The starting design is an 80-residue minibinder against a WG repeat-containing protein from Duganella. It meets the target mainly through its helix and its fifth strand, with a few contacts from the first strand and the loops. All structures and binding effects described here come from computation, not measurement.

Target sequence: MMRRRLFFVMCLAVSGARAAEPSKAAVLSCLSAEAVSSSVTWKALPTEEIYSQDDYEGGFNATYYLSVQGKEIGYAEKGAVKGILFDHKIYPVDAARALPGFAIRPTELNPYVAEWGTVKDASGKFVCVSFPFGVLGQDGTFQKNRSAYLMSLTSQKNARILYSATGNIDLTKTSK

Starting binder sequence: MERKRYYFKIGKREIEVDVEEDEDGRLHMDIETEKGVKSVIVTMDDDGLVKSIAYVGDDKVLLDDDEINVAFFLVKLIKR

Co-folded model of the target and the binder:
């Protein structure tokens, strides 16, 4: 017997209406700076130069990286306010929704050693950054404690930070 | 690898680093700042993360935060 598929075409027309809701695996892949499952891809964004600028707009200190989609991306902070810099705008990281189980409040973010990448899952493609946080040390243990931010950077809409995840990257491997 | 020099400006600080890779894959860095030159050896684990930054010779040398940031950035740039 033939199956009734009357609404099949209409559902595909609204795929963009999902508002680019990333999976948990995508957010964890951002945190670890590597794919944590086969359902996600992670790809490094090259950062061959890094520099800082005092007295950026509004009294922020900015750290810049290579361009993404032809636009500068970086990190900016002023006092306790921390933000992602994109296309001359600062997006506060406090706007991100914290991933359950990874909502540790980070201390000092370390922008010079951040991992920038793109994460792709079934919902879409995102730009992400994973900052080591806390006290820097010569033994490198700080590298495993990360605060990551997964972002939508569309040219047609306001860029926004969707999710954050803060925690130890060893915990992402237990989710397999 | 051949010895390479890198230049960084972090705020008002200027930091220069000469880097050379030895036969064991460790990076030897001479980090020059306004405080003088600090010489260290960087070792990595199997995942490419910094395992330690150690001195060359007997003197204990502590790196400040900017020096640590530059050293770790160079590891990622060179070893990616």
């Amino acid at each position: 017997m033939m199956r009734r598929r009357l609404f099949f075409v209409m559902c595909l027309a609204v795929s963009g209406a999902r508002a680019a809701e990333p999976s948990k695996a995508a957010v964890l892949s951002c945190l670890s700076a590597e794919a944590v499952s086969s359902s996600v891809t992670w790809k490094a964004l090259p950062t061959e130069e890094i520099y800082s600028q005092d007295d950026y707009e509004g009294g922020f200190n900015a750290t810049y990286y290579l361009s993404v989609q032809g636009k500068e991306i970086g990190y900016a902070e002023k006092g306790a306010v921390k933000g992602i810099l994109f296309d001359h705008k600062i997006y506060p990281v406090d706007a991100a929704r914290a991933l359950p189980g990874f909502a540790i409040r980070p201390t000092e973010l370390n922008p010079y050693v951040a991992e920038w990448g793109t994460v792709k899952d079934a919902s879409g493609k995102f730009v992400c950054v994973s900052f080591p946080f806390g006290v820097l040390g010569q033994d490198g243990t700080f590298q495993k404690n990360r605060s990551a931010y997964l972002m939508s950077l569309t040219s047609q809409k306001n860029a926004r930070i969707l999710y954050s995840a803060t925690g130890n990257i060893d915990l992402t491997k237990t989710s397999k | 690898m051949e010895r390479k020099r890198y230049y960084f400006k972090i705020g008002k600080r200027e930091i220069e680093v000469d880097v050379e890779e030895d036969e064991d894959g460790r990076l030897h860095m001479d980090i020059e700042t306004e405080k003088g030159v600090k010489s260290v050896i960087v070792t990595m684990d199997d995942d490419g993360l910094v395992k330690s930054i150690a001195y060359v010779g007997d003197d204990k040398v502590l790196l400040d935060d900017d020096e640590i940031n530059v050293a770790f950035f160079l590891v990622k740039l060179i070893k990616r």

Along the binder's helix, D65, I68 and F72 rest against the target segment from L136 to Q143, while N69 touches target Y112 and K76 pairs with target E115. The binder's backbone adds hydrogen bonds, from V50 to target Q143 and from I53 and L63 to target Q138. Each variant is compared with the parent sequence, the best design up to that point.

## Variant 1: L49E/L62Q

Binder L49, on the fifth strand, grazes target Q143 and K144, and the loop residue L62 grazes target Q138. With L49E/L62Q, the binder is predicted to hold the target far more loosely. No reliable pose emerges. Losing nonpolar surface may matter, but the two mutations cannot be judged separately.

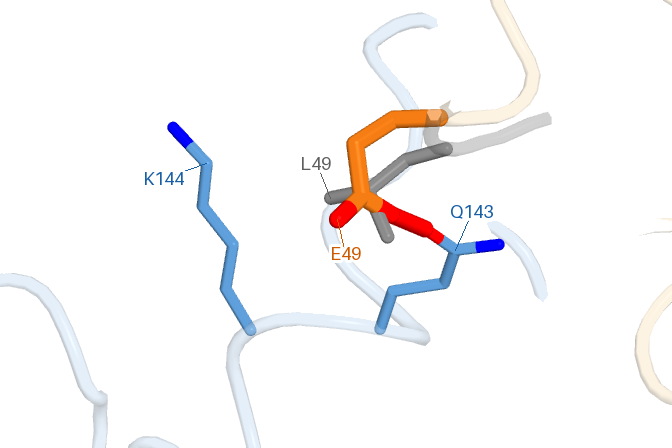
Binder mutation L49E beside target Q143 and K144, with the old side chain in gray, the new one in orange and target residues in blue. In every panel, a dashed line is a polar contact in that particular model; a bond that most other predictions lack is treated as absent in the text.

## Variant 2: L63Y/N69V

In a binder loop, L63 lies against target Q138 and hydrogen-bonds to it through the backbone, while on the helix N69 touches target Y112. The modelled effect of L63Y/N69V is to weaken binding. The binder cannot be placed with confidence. Valine lacks a polar group and suits helices poorly, which may contribute, as may the bulk of tyrosine.

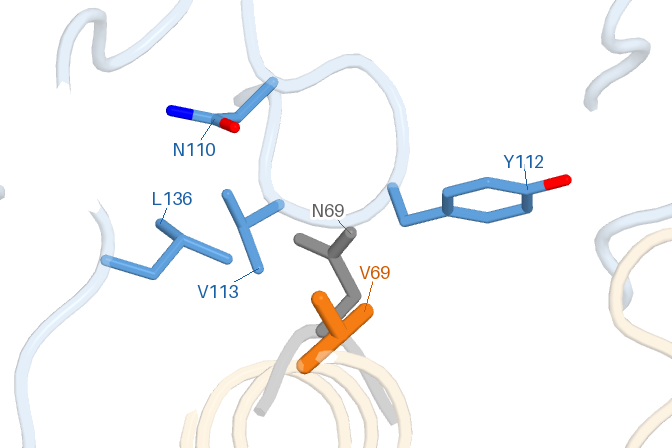
Binder mutation N69V with target N110, Y112, V113 and L136.

## Variant 3: V50L

Binder V50, on the fifth strand, makes a backbone hydrogen bond to target Q143. V50L is a large predicted loss for binding in this parent sequence, and leaves the pose uncertain. Leucine offers the same backbone groups as valine, so the contacts do not explain the result.

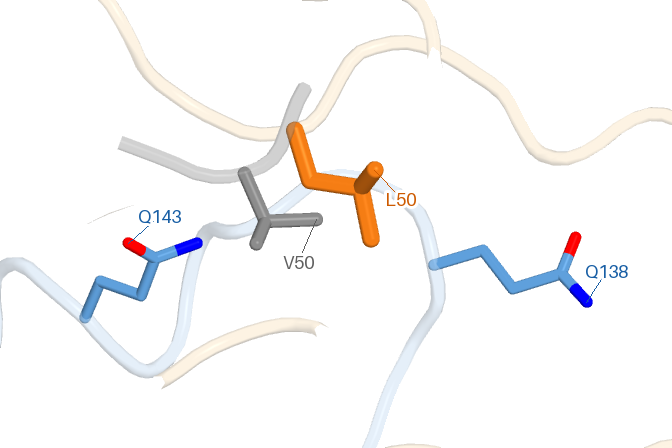
Binder mutation V50L with target Q138 and Q143.

## Variant 4: L62M/L63R

Both binder loop leucines meet target Q138, L62 faintly and L63 through packing and a backbone hydrogen bond. If L62M/L63R is introduced, binding is expected to suffer. No dependable complex is found. A charged, flexible arginine may be a poor substitute for leucine's packing, though methionine could share the blame.

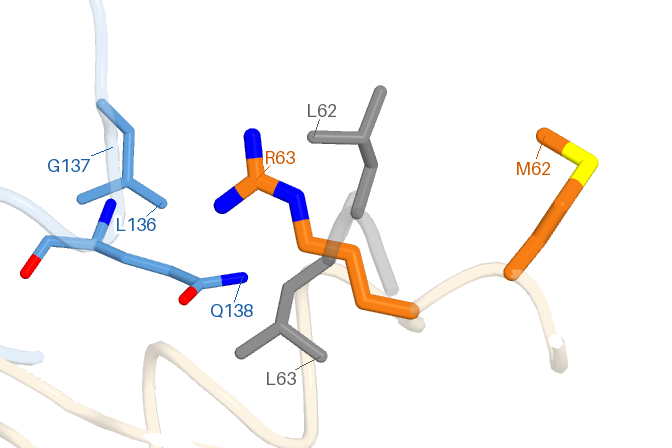
Binder mutations L62M/L63R with target L136, G137 and Q138.

## Variant 5: S52A

The binder's S52, on the fifth strand, only brushes target Q138 and D139. Per the model, S52A probably enhances recognition of the target, and it enters the parent sequence.

Binder A52 now makes backbone hydrogen bonds to target Q138, one of them to its main chain, while binder I53 gives up its bonds and packing there. Binder I68 also gains contact with target F142. The small nonpolar side chain may let the strand settle more favorably against the target loop.

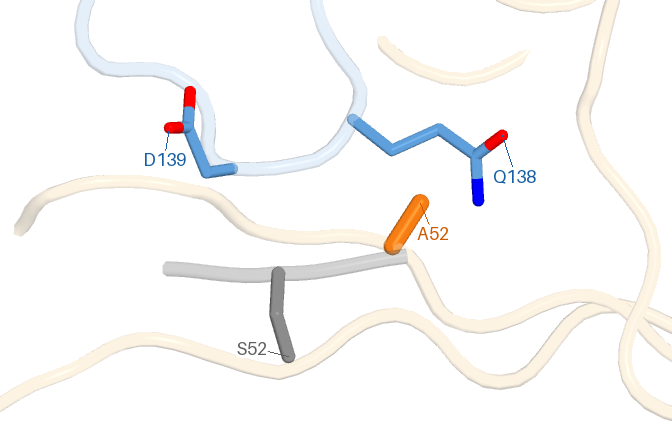
Binder mutation S52A with target Q138 and D139.

## Variant 6: L49A/F72L

In the new parent sequence, strand residue L49 rests on target G140, T141, Q143 and K144, and helix residue F72 on target G140, F142 and Q143. As for L49A/F72L, the computed binding is much looser, with no well-defined pose. Both mutations shrink side chains covering the same patch, which plausibly leaves it underpacked.

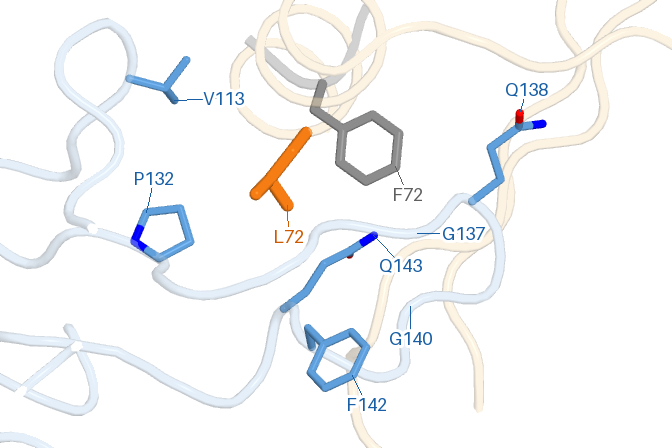
Binder mutation F72L among target residues including V113, G140, F142 and Q143.

## Variant 7: V50L/N69Q

Binder V50 bonds through its backbone to target Q143, and N69 at this stage hydrogen-bonds to target N110 and touches Y112. What V50L/N69Q does to predicted binding is strengthen it greatly. Both mutations are carried forward.

L50 keeps the backbone bond. Q69 keeps the bond to target N110, adds one to the backbone of Y112, and lies against N110, Y112, V113 and L136. Elsewhere, binder F8 meets target Y112, and binder K9 gains a backbone hydrogen bond to target S52 and a salt bridge to target D54. Binder F72 and F73 each lose a contact, and K76 is no longer near the like charge of target R146.

Glutamine's extra methylene probably helps its amide reach the target backbone. Credit still belongs to the pair, since V50L alone was tried only before S52A. Its poor showing there suggests that its effect depends on context.

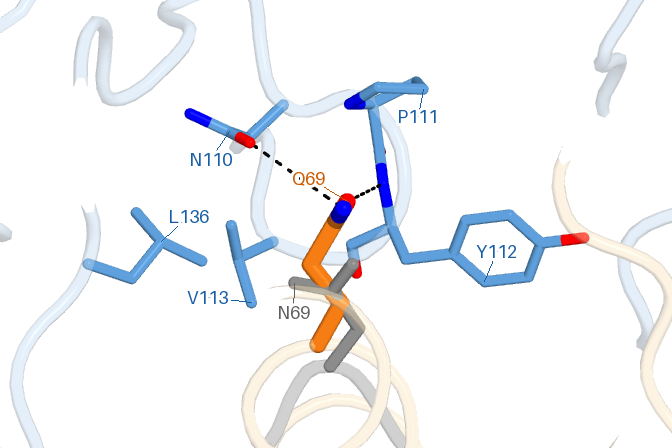
Binder mutation N69Q with target N110, Y112, V113 and L136.

## Variant 8: I68F

On the binder's helix, I68 nestles against target L136, G137, Q138 and F142. I68F is a large loss for modelled binding. Phenylalanine touches the same residues, but binder A52 no longer packs against target Q138. The ring may be too bulky for this site, disturbing the fit of the neighboring strand.

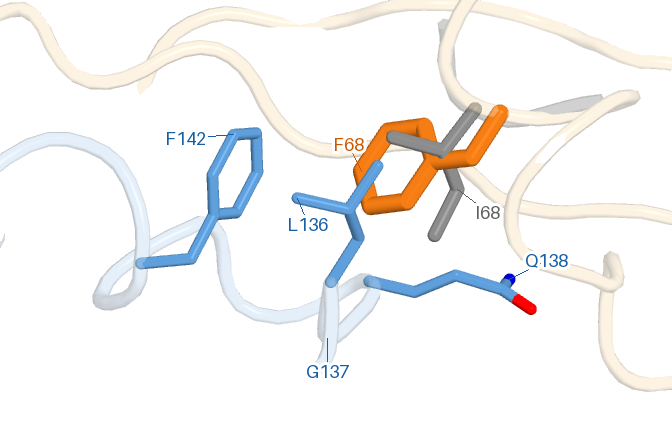
Binder mutation I68F with target L136, G137, Q138 and F142.

## Variant 9: D47E/D65R

Binder loop residue D47 scarcely reaches target K144. On the helix, D65 touches target V135 and L136 and hydrogen-bonds to the L136 backbone. If D47E/D65R is introduced, the prediction is improved binding, and both mutations join the parent sequence.

E47 forms a salt bridge with target K144. R65 forms another with target E108, packs against E108 and L136, and hydrogen-bonds to N110 and the backbone of L109. Each longer side chain appears to reach an opposite charge, although their separate shares are unknown.

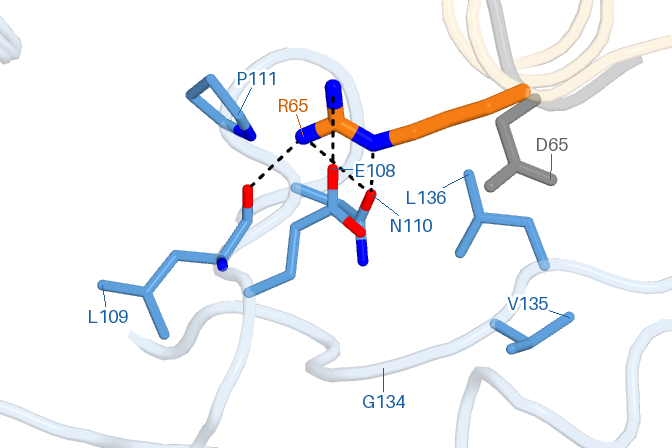
Binder mutation D65R among target residues including E108, L109, N110 and L136.

## Variant 10: H28E/V37I

Binder H28 and V37, on the third and fourth strands, have no lasting contact with the target. According to the model, H28E/V37I probably leaves recognition intact, and the parent sequence is retained. Neither new residue engages the target, which likely explains the tolerance.

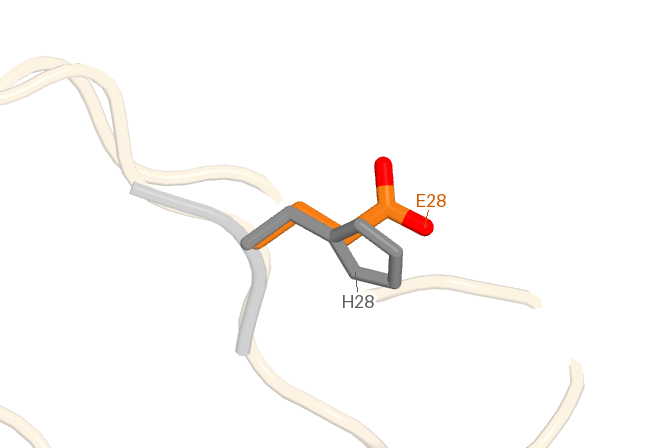
Binder mutation H28E, with no target residue near enough to be drawn.

## Variant 11: S39N/L62E

Binder S39, on the fourth strand, makes no persistent target contact, and L62 skims target Q138. With S39N/L62E, the design is predicted to bind about as well as the parent sequence, which stays in place. N39 remains off the interface and E62 at its fringe, so presumably little changes for the target.

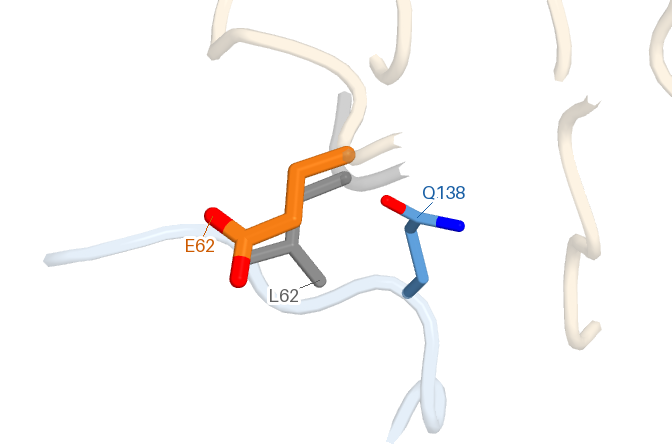
Binder mutation L62E, from S39N/L62E, beside target Q138.

## Variant 12: L62E

Here the only residue replaced is binder L62, with its glancing contact to target Q138. What L62E does to computed binding is leave it essentially as is, and the mutation is not kept. Glutamate touches Q138 just as lightly, suggesting that this parent sequence needs no hydrophobic residue here.

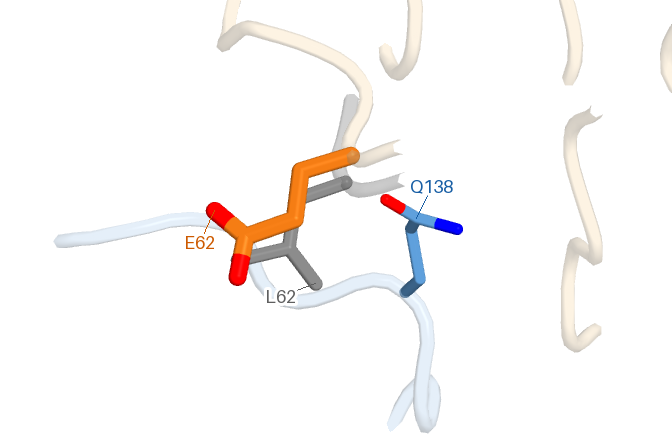
The single binder mutation L62E beside target Q138.

## Variant 13: I53Y

Binder I53, on the fifth strand, now has only marginal contact with target Q138. I53Y is predicted to be roughly binding-neutral and is not adopted. Tyrosine is equally marginal, and is perhaps tolerated because binder A52 supplies the strand's bonds to Q138.

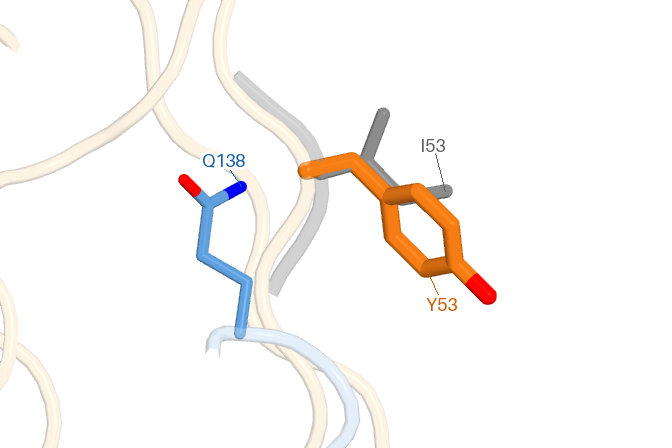
Binder mutation I53Y beside target Q138.

## Variant 14: R65D/F72V

On the binder's helix, R65 engages target E108, L109, N110 and L136, while F72 leans on target F142 and Q143. If R65D/F72V is introduced, the expected result is severely impaired binding.

D65 returns to target V135 and L136, giving up the salt bridge and the bonds to L109 and N110. V72 touches target V113 instead of F142 and Q143, and binder L49 picks up target G140. The lost polar network, the lost aromatic packing or both could account for the drop.

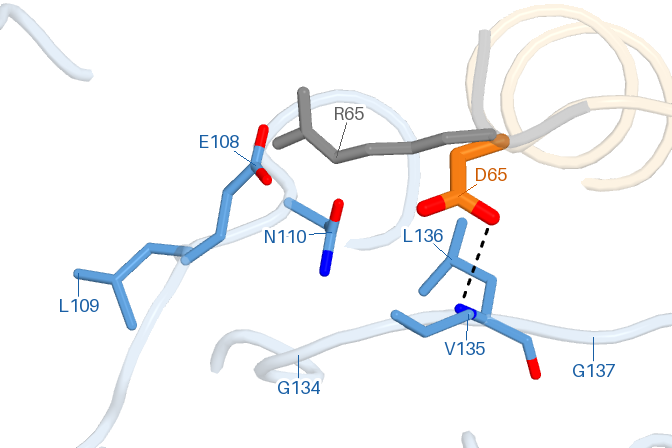
Binder mutation R65D among target residues including E108, N110, V135 and L136.

## Variant 15: Q69F/F72L

Binder Q69 sits against target N110, Y112, V113 and L136 and bonds to the Y112 backbone, and binder F72 covers target F142 and Q143. Per the model, Q69F/F72L probably impairs recognition to a large degree.

F69 keeps the same neighbors, but its ring cannot make the hydrogen bond. L72 retains only target F142, and binder A52 loses its packing against target Q138. Either mutation, or both, may be responsible.

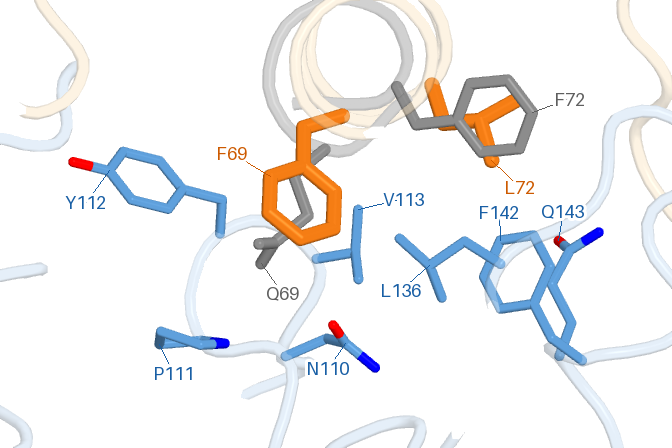
Binder mutations Q69F/F72L among target residues including N110, Y112, F142 and Q143.

## Variant 16: Q69L

This mutation alters only binder Q69, with its packing around target Y112 and its bond to that residue's backbone. With Q69L, the binder is modelled to hold the target far more loosely.

Leucine still touches target N110, Y112, V113 and L136, but the hydrogen bond is gone, as is the one from binder R65 to the backbone of target L109. Because the packing partners are unchanged, the amide is the likely source of glutamine's advantage, and it may also help to position R65.

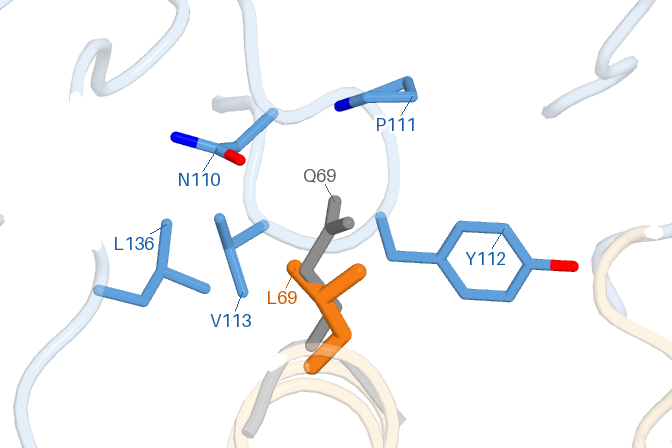
Binder mutation Q69L with target N110, Y112, V113 and L136.

## The resulting design

The best design overall is variant 9, which carries D47E/V50L/S52A/D65R/N69Q. It is predicted to bind far better than the starting design, and its interface is modelled with confidence.

Final binder sequence: MERKRYYFKIGKREIEVDVEEDEDGRLHMDIETEKGVKSVIVTMDDEGLLKAIAYVGDDKVLLDRDEIQVAFFLVKLIKR

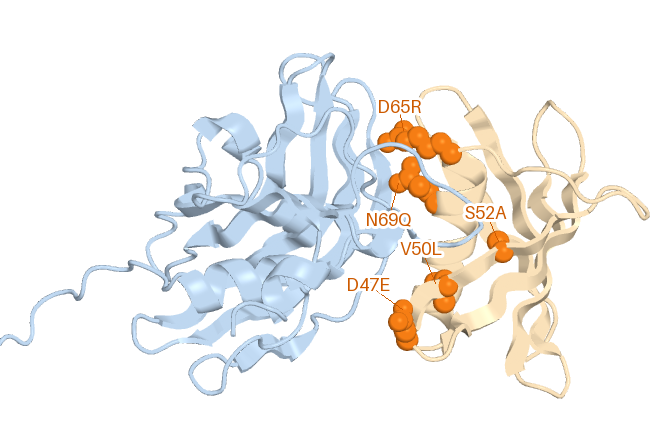
The whole final complex, with the target in pale blue, the binder in pale orange and the side chains that differ from the start as orange spheres.

## What the target asks of a binder

The predictions favor a helix that combines long polar side chains with closely fitted hydrophobic ones. The clearest cases are glutamine at binder position 69, bonding to the backbone of target Y112, and isoleucine at 68, fitted against target L136 to Q138 and F142. Beside the helix, alanine is preferred to serine at binder position 52, where the backbone bonds to target Q138.

Paired mutations give less direct support to phenylalanine at binder position 72, against target F142 and Q143, and to leucines at 49 and 63. The same holds for the charge pairs of binder R65 with target E108 and binder E47 with target K144. Leucine at binder position 50 is favored only in the company of A52 and Q69, while positions 28, 37, 39, 53 and 62 tolerate the changes tried in the final design.

The predictions argue against a nonpolar residue at binder position 69, an aromatic ring at 68 and, more tentatively, a smaller side chain at 72. Touching the same target residues is not enough: the favored side chains also fit the space and supply the hydrogen bonds that the target's loops can use.